Minibinder designs against a Burkholderiales SOS mutagenesis and repair protein

The target is the SOS mutagenesis and repair protein from Burkholderiales, possibly one domain of it.

Target sequence: MSASLTPNSTNSLFALVDVNNFYVSCGRVFQPKLEAMPMVVLSNNDGCAVARSAKVKALGVKMGTPWFQMKDLAKKHGIQAYSSNYTLYGDMSSRVVQVLRNFTPNLEVYSIDESFLQIETVLKQYPDTIELDQQIKQQVKDTTGLPVCVGIGASKTLARLANHLAKKHKQFAGVCDVNAMAKAELYQWID

Starting binder: RRRRSRSRRFLRRALRRFRKKDKRYRRLLKQGQRAGRGNREAADEAEALARDADDDAMDRLFERA

Here is the predicted structure of the unmutated complex.
């Protein structure tokens, strides 16, 4: 059977799987107490911020800020500082990719924390795209401890849009399919 | 508060702006990956900075203020 012989590929559907705040999340997997704490991850060379939890970003700490400039703020707010562990990050990234490969062979690893899945050929096994996305989130979480958001669109760019919406609005609970949305609803989310 | 014919034109413009920033992010990401080829930590750091800048840009694009 040659399902790829002809223009059915015009019905391509992409899921972007994106690990939420990757470096911070990797550190928290092995120290669950950090889940509620403001956290910054520092470069190994200069001790400058290369990742920030939401609280640290809200306190005004910008990427690249040297740790010595944060010490008063860190004391005041209990900011936890951790050095980068790129061996850990590479290992966790590989584990996420292995989980994703179980869903489909049509996977593109886009960066250390982002992968695109082409899902139109496996979607039949699920009631809808949202159920597929929830399974992806659950399996990644169960296997690696990492939280992900999943966005679906008819192009990679639209999948990225969906992923941003899933990340920014609690109503999506981390999964969003802009291909299934009415245009009027999509307008409301991006207006 | 009308969401009729202006909505379609607004969506098209918003998606064009998003596509433009997405292209910029992809370019920066690949540039960082190439620059760090002999140094895994430098590549990962460049990716983190590109991602943070992209997240900020996307937040502004979709922010209601």
């Amino acid at each position: 059977m040659s399902a790829s012989l002809t223009p059915n590929s015009t019905n391509s559907l992409f899921a972007l799987v994106d690990v939420n705040n990757f470096y911070v999340s990797c550190g928290r997997v092995f120290q669950p107490k950090l889940e509620a704490m403001p956290m910054v991850v520092l470069s190994n060379n200069d001790g400058c911020a290369v990742a920030r939890s939401a609280k640290v970003k809200a306190l005004g700490v910008k990427m690249g800020t040297p740790w010595f400039q944060m010490k008063d703020l860190a004391k005041k707010h209990g900011i936890q500082a951790y050095s980068s562990n790129y061996t850990l990050y590479g290992d966790m990234s590989s584990r996420v990719v292995q989980v994703l490969r179980n869903f489909t062979p049509n996977l593109e690893v886009y960066s250390i924390d982002e992968s695109f899945l082409q899902i139109e050929t496996v979607l039949k096994q699920y009631p809808d795209t949202i159920e597929l996305d929830q399974q992806i989130k659950q399996q990644v979480k169960d296997t690696t401890g990492l939280p992900v958001c999943v966005g679906i669109g008819a192009s990679k760019t639209l999948a990225r849009l969906a992923n941003h919406l899933a990340k920014k609005h609690k109503q999506f609970a981390g999964v969003c399919d802009v291909n299934a949305m009415a245009k009027a609803e999509l307008y409301q989310w991006i207006d | 508060r009308r969401r009729r014919s202006r909505s379609r034109r607004f969506l098209r413009r918003a998606l064009r702006r998003f596509r433009k920033k997405d292209k910029r992010y992809r370019r920066l990401l690949k540039q960082g990956q190439r620059a760090g080829r002999g140094n895994r930590e430098a590549a990962d750091e460049a990716e983190a900075l590109a991602r943070d800048a992209d997240d900020d840009a996307m937040d502004r694009l979709f922010e209601r203020a």

All structures and binding outcomes here are computer predictions, not measurements.

Round 1. p.Glu41Leu + p.Asp54Ser + p.Phe62Leu is predicted to destabilize the complex severely. In the starting binder's second helix, Glu41 hydrogen-bonds to target Asn44, Asp54 forms a salt bridge with target Arg160, and Phe62 rests against target Leu161 and Ile190. The variant has no reliable pose, and the loss cannot be assigned to any one replacement. The starting design remains the parent sequence.

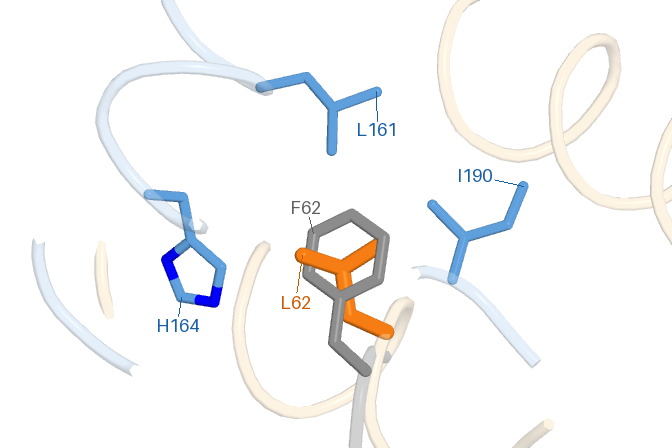
Binder p.Phe62Leu beside target Leu161, His164 and Ile190, with the old side chain gray, the new one orange and target residues blue. These views use one predicted model apiece and draw its polar contacts as dashes; the text goes by what most predictions agree on, which may be fewer bonds.

Round 2. With p.Glu47Gln, computed binding goes down sharply. Binder Glu47, in the second helix, only grazes target Ser111 and Ile112, yet exchanging its carboxylate for a similarly sized amide leaves no dependable pose. The charge may matter, but such faint contacts do not explain the result.

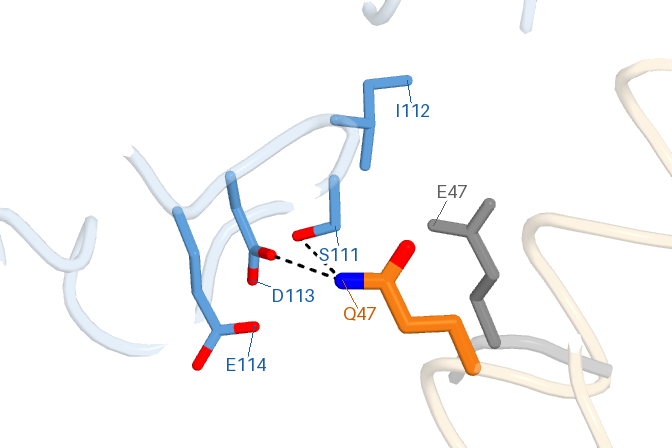
Binder p.Glu47Gln with target Ser111, Ile112, Asp113 and Glu114.

Round 3. p.Phe10Leu + p.Arg19Phe + p.Asp52Arg is predicted to be deleterious. In the binder's first helix, Phe10 lies against target Ile190 and Asp191, and Arg19 brushes target Thr157. Binder Asp52 pairs with target Arg52 and touches target Met63. Reversing that charge could cause repulsion, although the variant's placement is uncertain and the replacements are not tested separately.

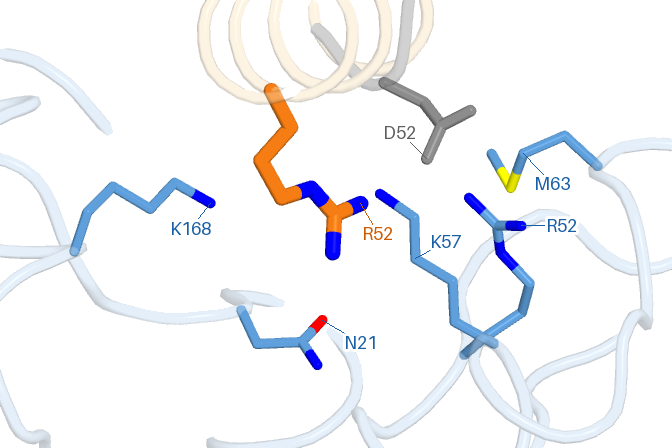
Binder p.Asp52Arg, laid onto the earlier design's pose, with target Asn21, Arg52, Lys57, Met63 and Lys168.

Round 4. p.Asp54Phe is predicted to bind much more tightly. Binder position 54 trades its salt bridge with target Arg160 for packing against the same residue. An aromatic ring can cover an arginine's aliphatic stem or flat guanidinium group, which may be worth more here than an exposed ion pair. Binder Asp22 stops packing against that arginine but keeps its own salt bridge to it. Binder Glu45 also gains a hydrogen bond to target Ser43, and binder Asp59 a salt bridge with target Lys57. This variant becomes the parent sequence.

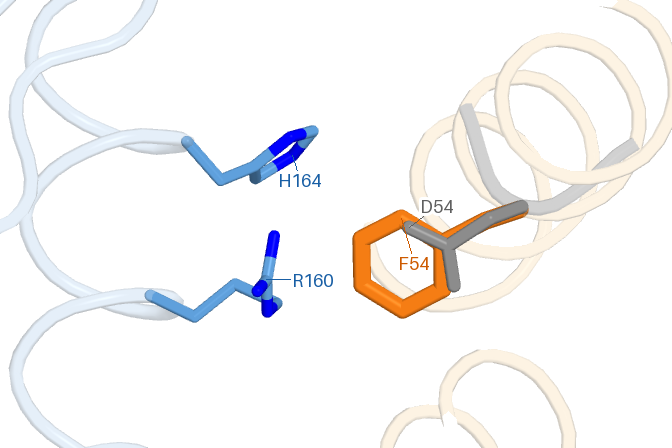
Binder p.Asp54Phe with target Arg160 and His164.

Round 5. Predicted affinity decreases steeply with p.Leu11Gln + p.Asp22Arg + p.Leu29Gln, all in the binder's first helix. Before replacement, Leu11 nestles against target Lys183, Leu186 and Ile190, Asp22 bonds with target Thr157 and Arg160, and Leu29 leans on target Tyr110 and Ser111. The variant cannot be placed with confidence. Making the leucines polar and setting a positive charge beside target Arg160 are both plausible causes.

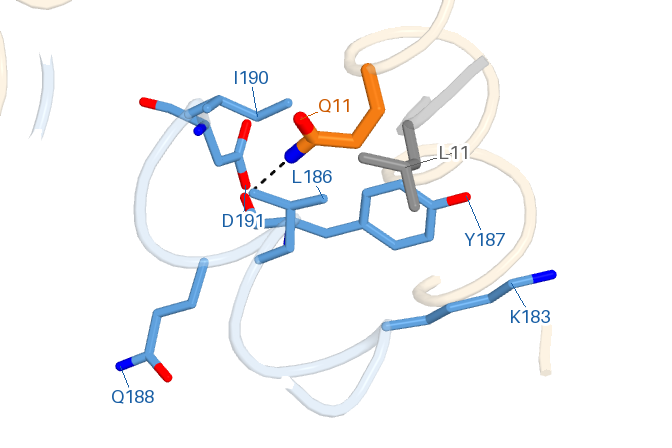
Binder p.Leu11Gln with target Lys183, Leu186, Tyr187, Gln188, Ile190 and Asp191.

Round 6. p.Arg8Glu + p.Glu41Gln + p.Arg51Lys is predicted to be beneficial. Binder position 8 has no persistent target contact before or after. Binder Gln41 stays against target Tyr86 but gives up target Asn44. Binder Lys51 keeps the arginine's salt bridges with target Asp18, Asp113 and Glu114, and remains near the like charge of target Lys167. Binder Glu47 now packs against target Ser111 and hydrogen-bonds to the backbone of target Ile112, while binder Glu45 gains packing with target Tyr86 and binder Asp59 loses target Lys57. The helix may be seated better, but no single replacement can be credited. All three enter the parent sequence.

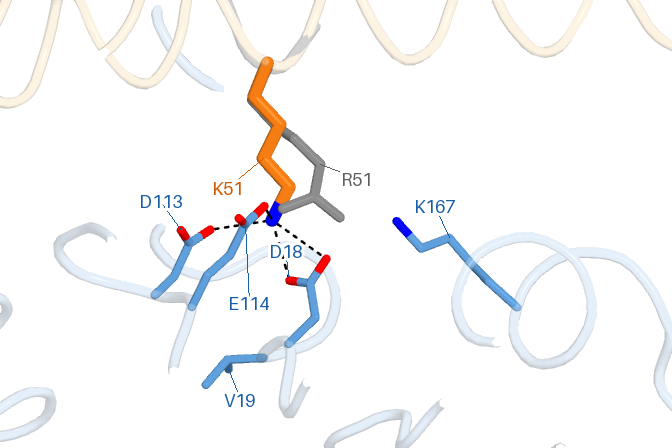
Binder p.Arg51Lys with target Asp18, Val19, Asp113, Glu114 and Lys167.

Round 7. p.Gln33Arg is predicted to bind more weakly. Either side chain at this first-helix position of the binder hydrogen-bonds to the backbone of target Tyr110. With arginine, however, binder Leu29 and Glu47 lose their packing on target Ser111, and Glu47 loses its bond to target Ile112. The longer, charged residue seems to unsettle neighboring contacts.

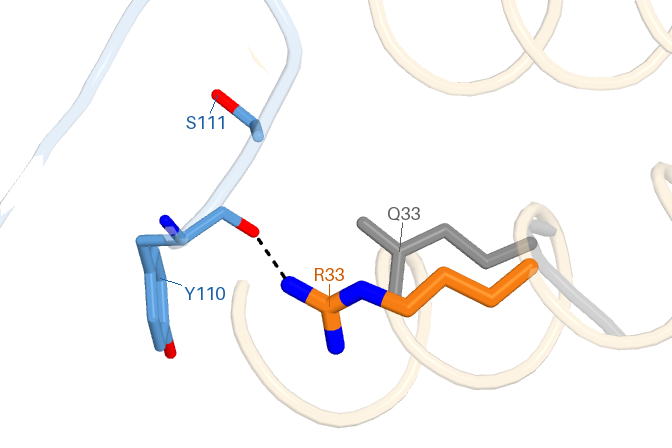
Binder p.Gln33Arg with target Tyr110 and Ser111.

Round 8. For p.Tyr25Trp + p.Arg26Lys + p.Asp55Asn, computed binding goes down a long way. Binder Tyr25 hydrogen-bonds to target Glu114 and packs against it and target Arg160. Tryptophan, bulkier and lacking the hydroxyl, lies against target Tyr110 instead. Binder Lys26 also packs on that tyrosine, which the arginine only skims, and binder Asn55 loses the aspartate's faint contact with target Lys167. Packing by binder Leu11, Asp22 and Leu29 thins as well. Losing the Tyr25 contacts is a likely contributor, though it is not isolated.

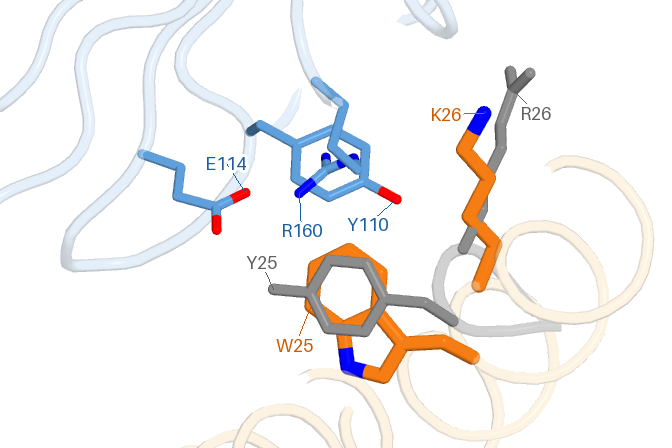
Binder p.Tyr25Trp + p.Arg26Lys with target Tyr110, Glu114 and Arg160.

Round 9. p.Phe10Arg is predicted to be neutral. Binder Phe10 covers target Tyr187, Ile190 and Asp191, whereas arginine hardly reaches the tyrosine. Binder Leu11 and Leu15 gain contact with target Tyr187 and Ile190, respectively, which may compensate. The parent sequence keeps phenylalanine.

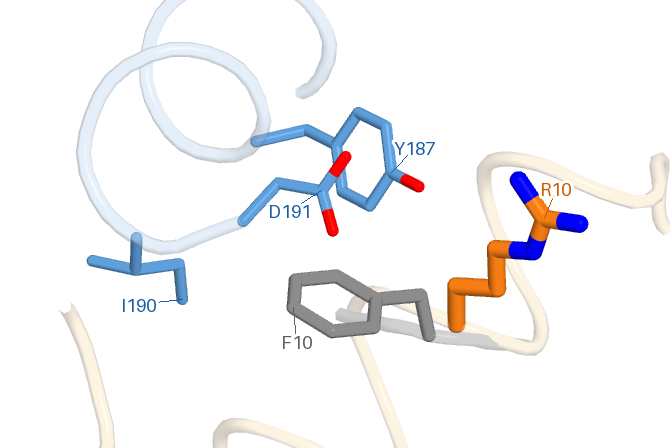
Binder p.Phe10Arg with target Tyr187, Ile190 and Asp191.

Round 10. p.Phe10Arg + p.Phe18Leu + p.Phe62Met is predicted to destabilize the complex. Binder Arg10 now forms a salt bridge with target Asp191. Binder Leu18 keeps target Thr157 and Leu161 but misses Arg160, while binder Met62 keeps target Leu161 and Ile190 and exchanges His164 for Leu165. Despite some new contacts elsewhere, binder Asp22 loses its hold on target Thr157. Since p.Phe10Arg alone is predicted to be neutral, the cost probably comes from losing one or both of the other rings.

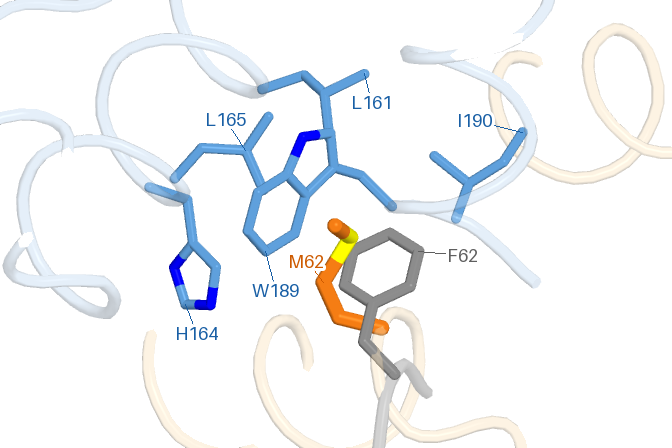
Binder p.Phe62Met with target Leu161, His164, Leu165, Trp189 and Ile190.

Round 11. With p.Asp22Glu, predicted affinity decreases. The binder's glutamate retains the hydrogen bond to target Thr157 and the salt bridge with target Arg160, even adding packing against the arginine. Farther along the helix, binder Gln33 loses its bond to the backbone of target Tyr110. The extra methylene may shift the helix, though the local contacts offer no explanation.

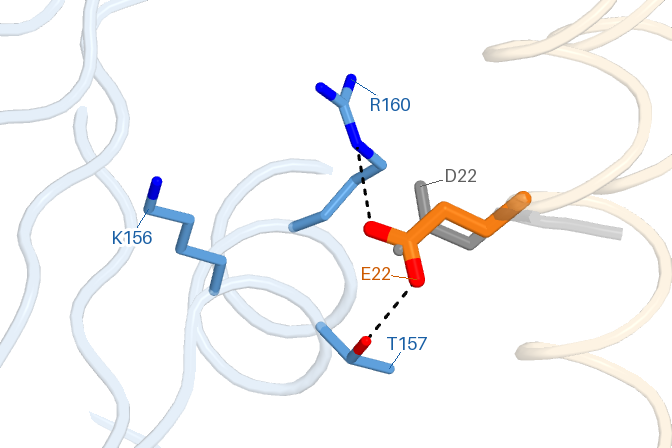
Binder p.Asp22Glu with target Lys156, Thr157 and Arg160.

Round 12. p.Leu29Glu is predicted to be strongly deleterious. A hydrogen bond to target Tyr110 replaces the binder leucine's packing on target Tyr110 and Ser111. Binder Tyr25 and Gln33 lose their hydrogen bonds to target Glu114 and Tyr110, and binder Arg26 comes close to the like-charged target Arg160. This site appears to favor a nonpolar side chain, consistent with round 5, where glutamine is among the replacements.

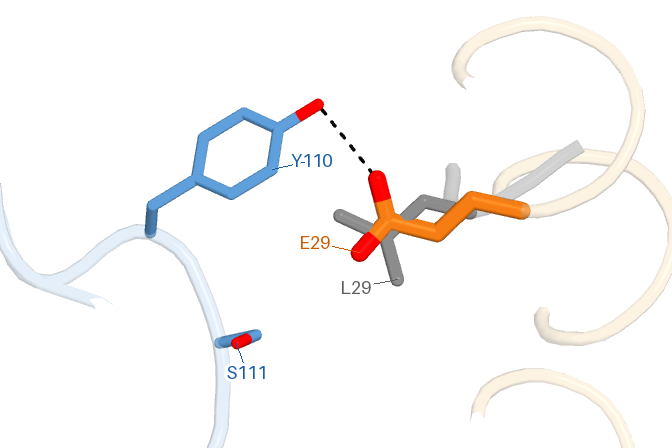
Binder p.Leu29Glu with target Tyr110 and Ser111.

Round 13. p.Glu47Tyr + p.Met58Glu + p.Phe62Tyr is predicted to bind far more weakly. In the parent sequence, Glu47 engages target Ser111 and Ile112, Met58 rests on target His164, and Phe62 touches target Leu161, His164 and Ile190. No trustworthy pose emerges for the variant. Losing the glutamate, as in round 2, could be responsible, as could adding polar groups to a largely hydrophobic contact.

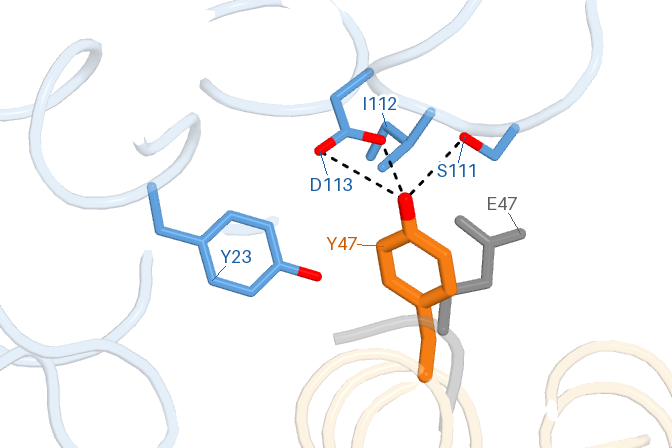
Binder p.Glu47Tyr with target Tyr23, Ser111, Ile112 and Asp113.

Round 14. Computed binding goes down with p.Asp52Met. The binder's methionine keeps contact with target Met63 and adds target Val50, but cannot form the salt bridge with target Arg52. Binder Leu49 also loses target Met63, and gains at binder Lys51 and Asp59 do not make up the difference. A negative charge seems to suit this position, which also fits round 3.

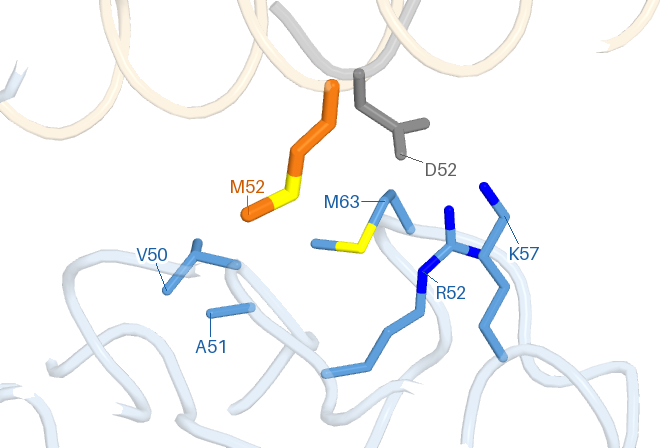
Binder p.Asp52Met with target Val50, Ala51, Arg52, Lys57 and Met63.

Round 15. p.Gln41Met + p.Lys51Thr + p.Phe62Leu is predicted to destabilize the complex greatly. The replacements alter the binder's contact with target Tyr86, remove the charge facing target Asp18, Asp113 and Glu114, and shrink the side chain against target Leu161, His164 and Ile190. A short, neutral threonine cannot form those salt bridges, but without a reliable pose or separate variants the cause stays open.

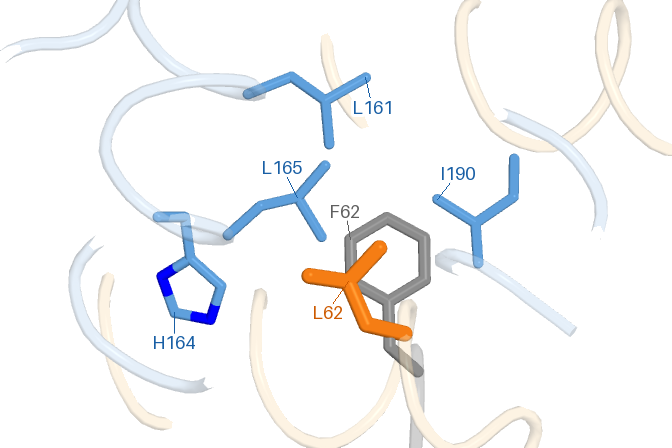
Binder p.Phe62Leu with target Leu161, His164, Leu165 and Ile190.

The best design overall comes from round 6 and carries p.Arg8Glu + p.Glu41Gln + p.Arg51Lys + p.Asp54Phe. It is predicted to bind much more tightly than the starting binder, with a confidently modelled interface.

Final binder: RRRRSRSERFLRRALRRFRKKDKRYRRLLKQGQRAGRGNRQAADEAEALAKDAFDDAMDRLFERA

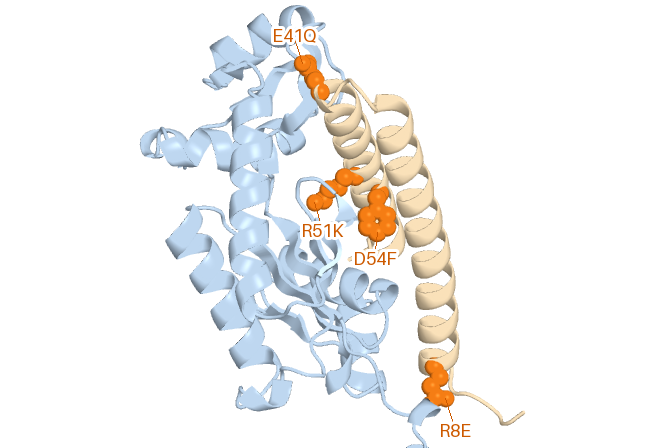
The final complex, with the target pale blue, the binder pale orange and side chains that differ from the start as orange spheres.

The predictions favor a binder that covers target Arg160 with an aromatic ring at position 54 and pairs with it through a short acid, Asp22. Single replacements also support a nonpolar Leu29 against target Tyr110 and Ser111, Gln33 at the Tyr110 backbone, Glu47 beside target Ser111 and Ile112, and Asp52 opposite target Arg52.

Combined replacements suggest, less firmly, keeping binder Tyr25 at target Glu114, a positive residue at binder position 51 facing the target's acidic cluster, and binder Leu11, Phe18, Met58 and Phe62 along the surface spanning target Leu161, His164, Leu186 and Ile190. Binder position 10 tolerates arginine.

The predictions argue against removing the charge at binder positions 47 or 52, lengthening the side chain at 22 or 33, or placing an acid at 29. Even a replacement that keeps its own contacts can lower computed binding when neighboring residues lose theirs.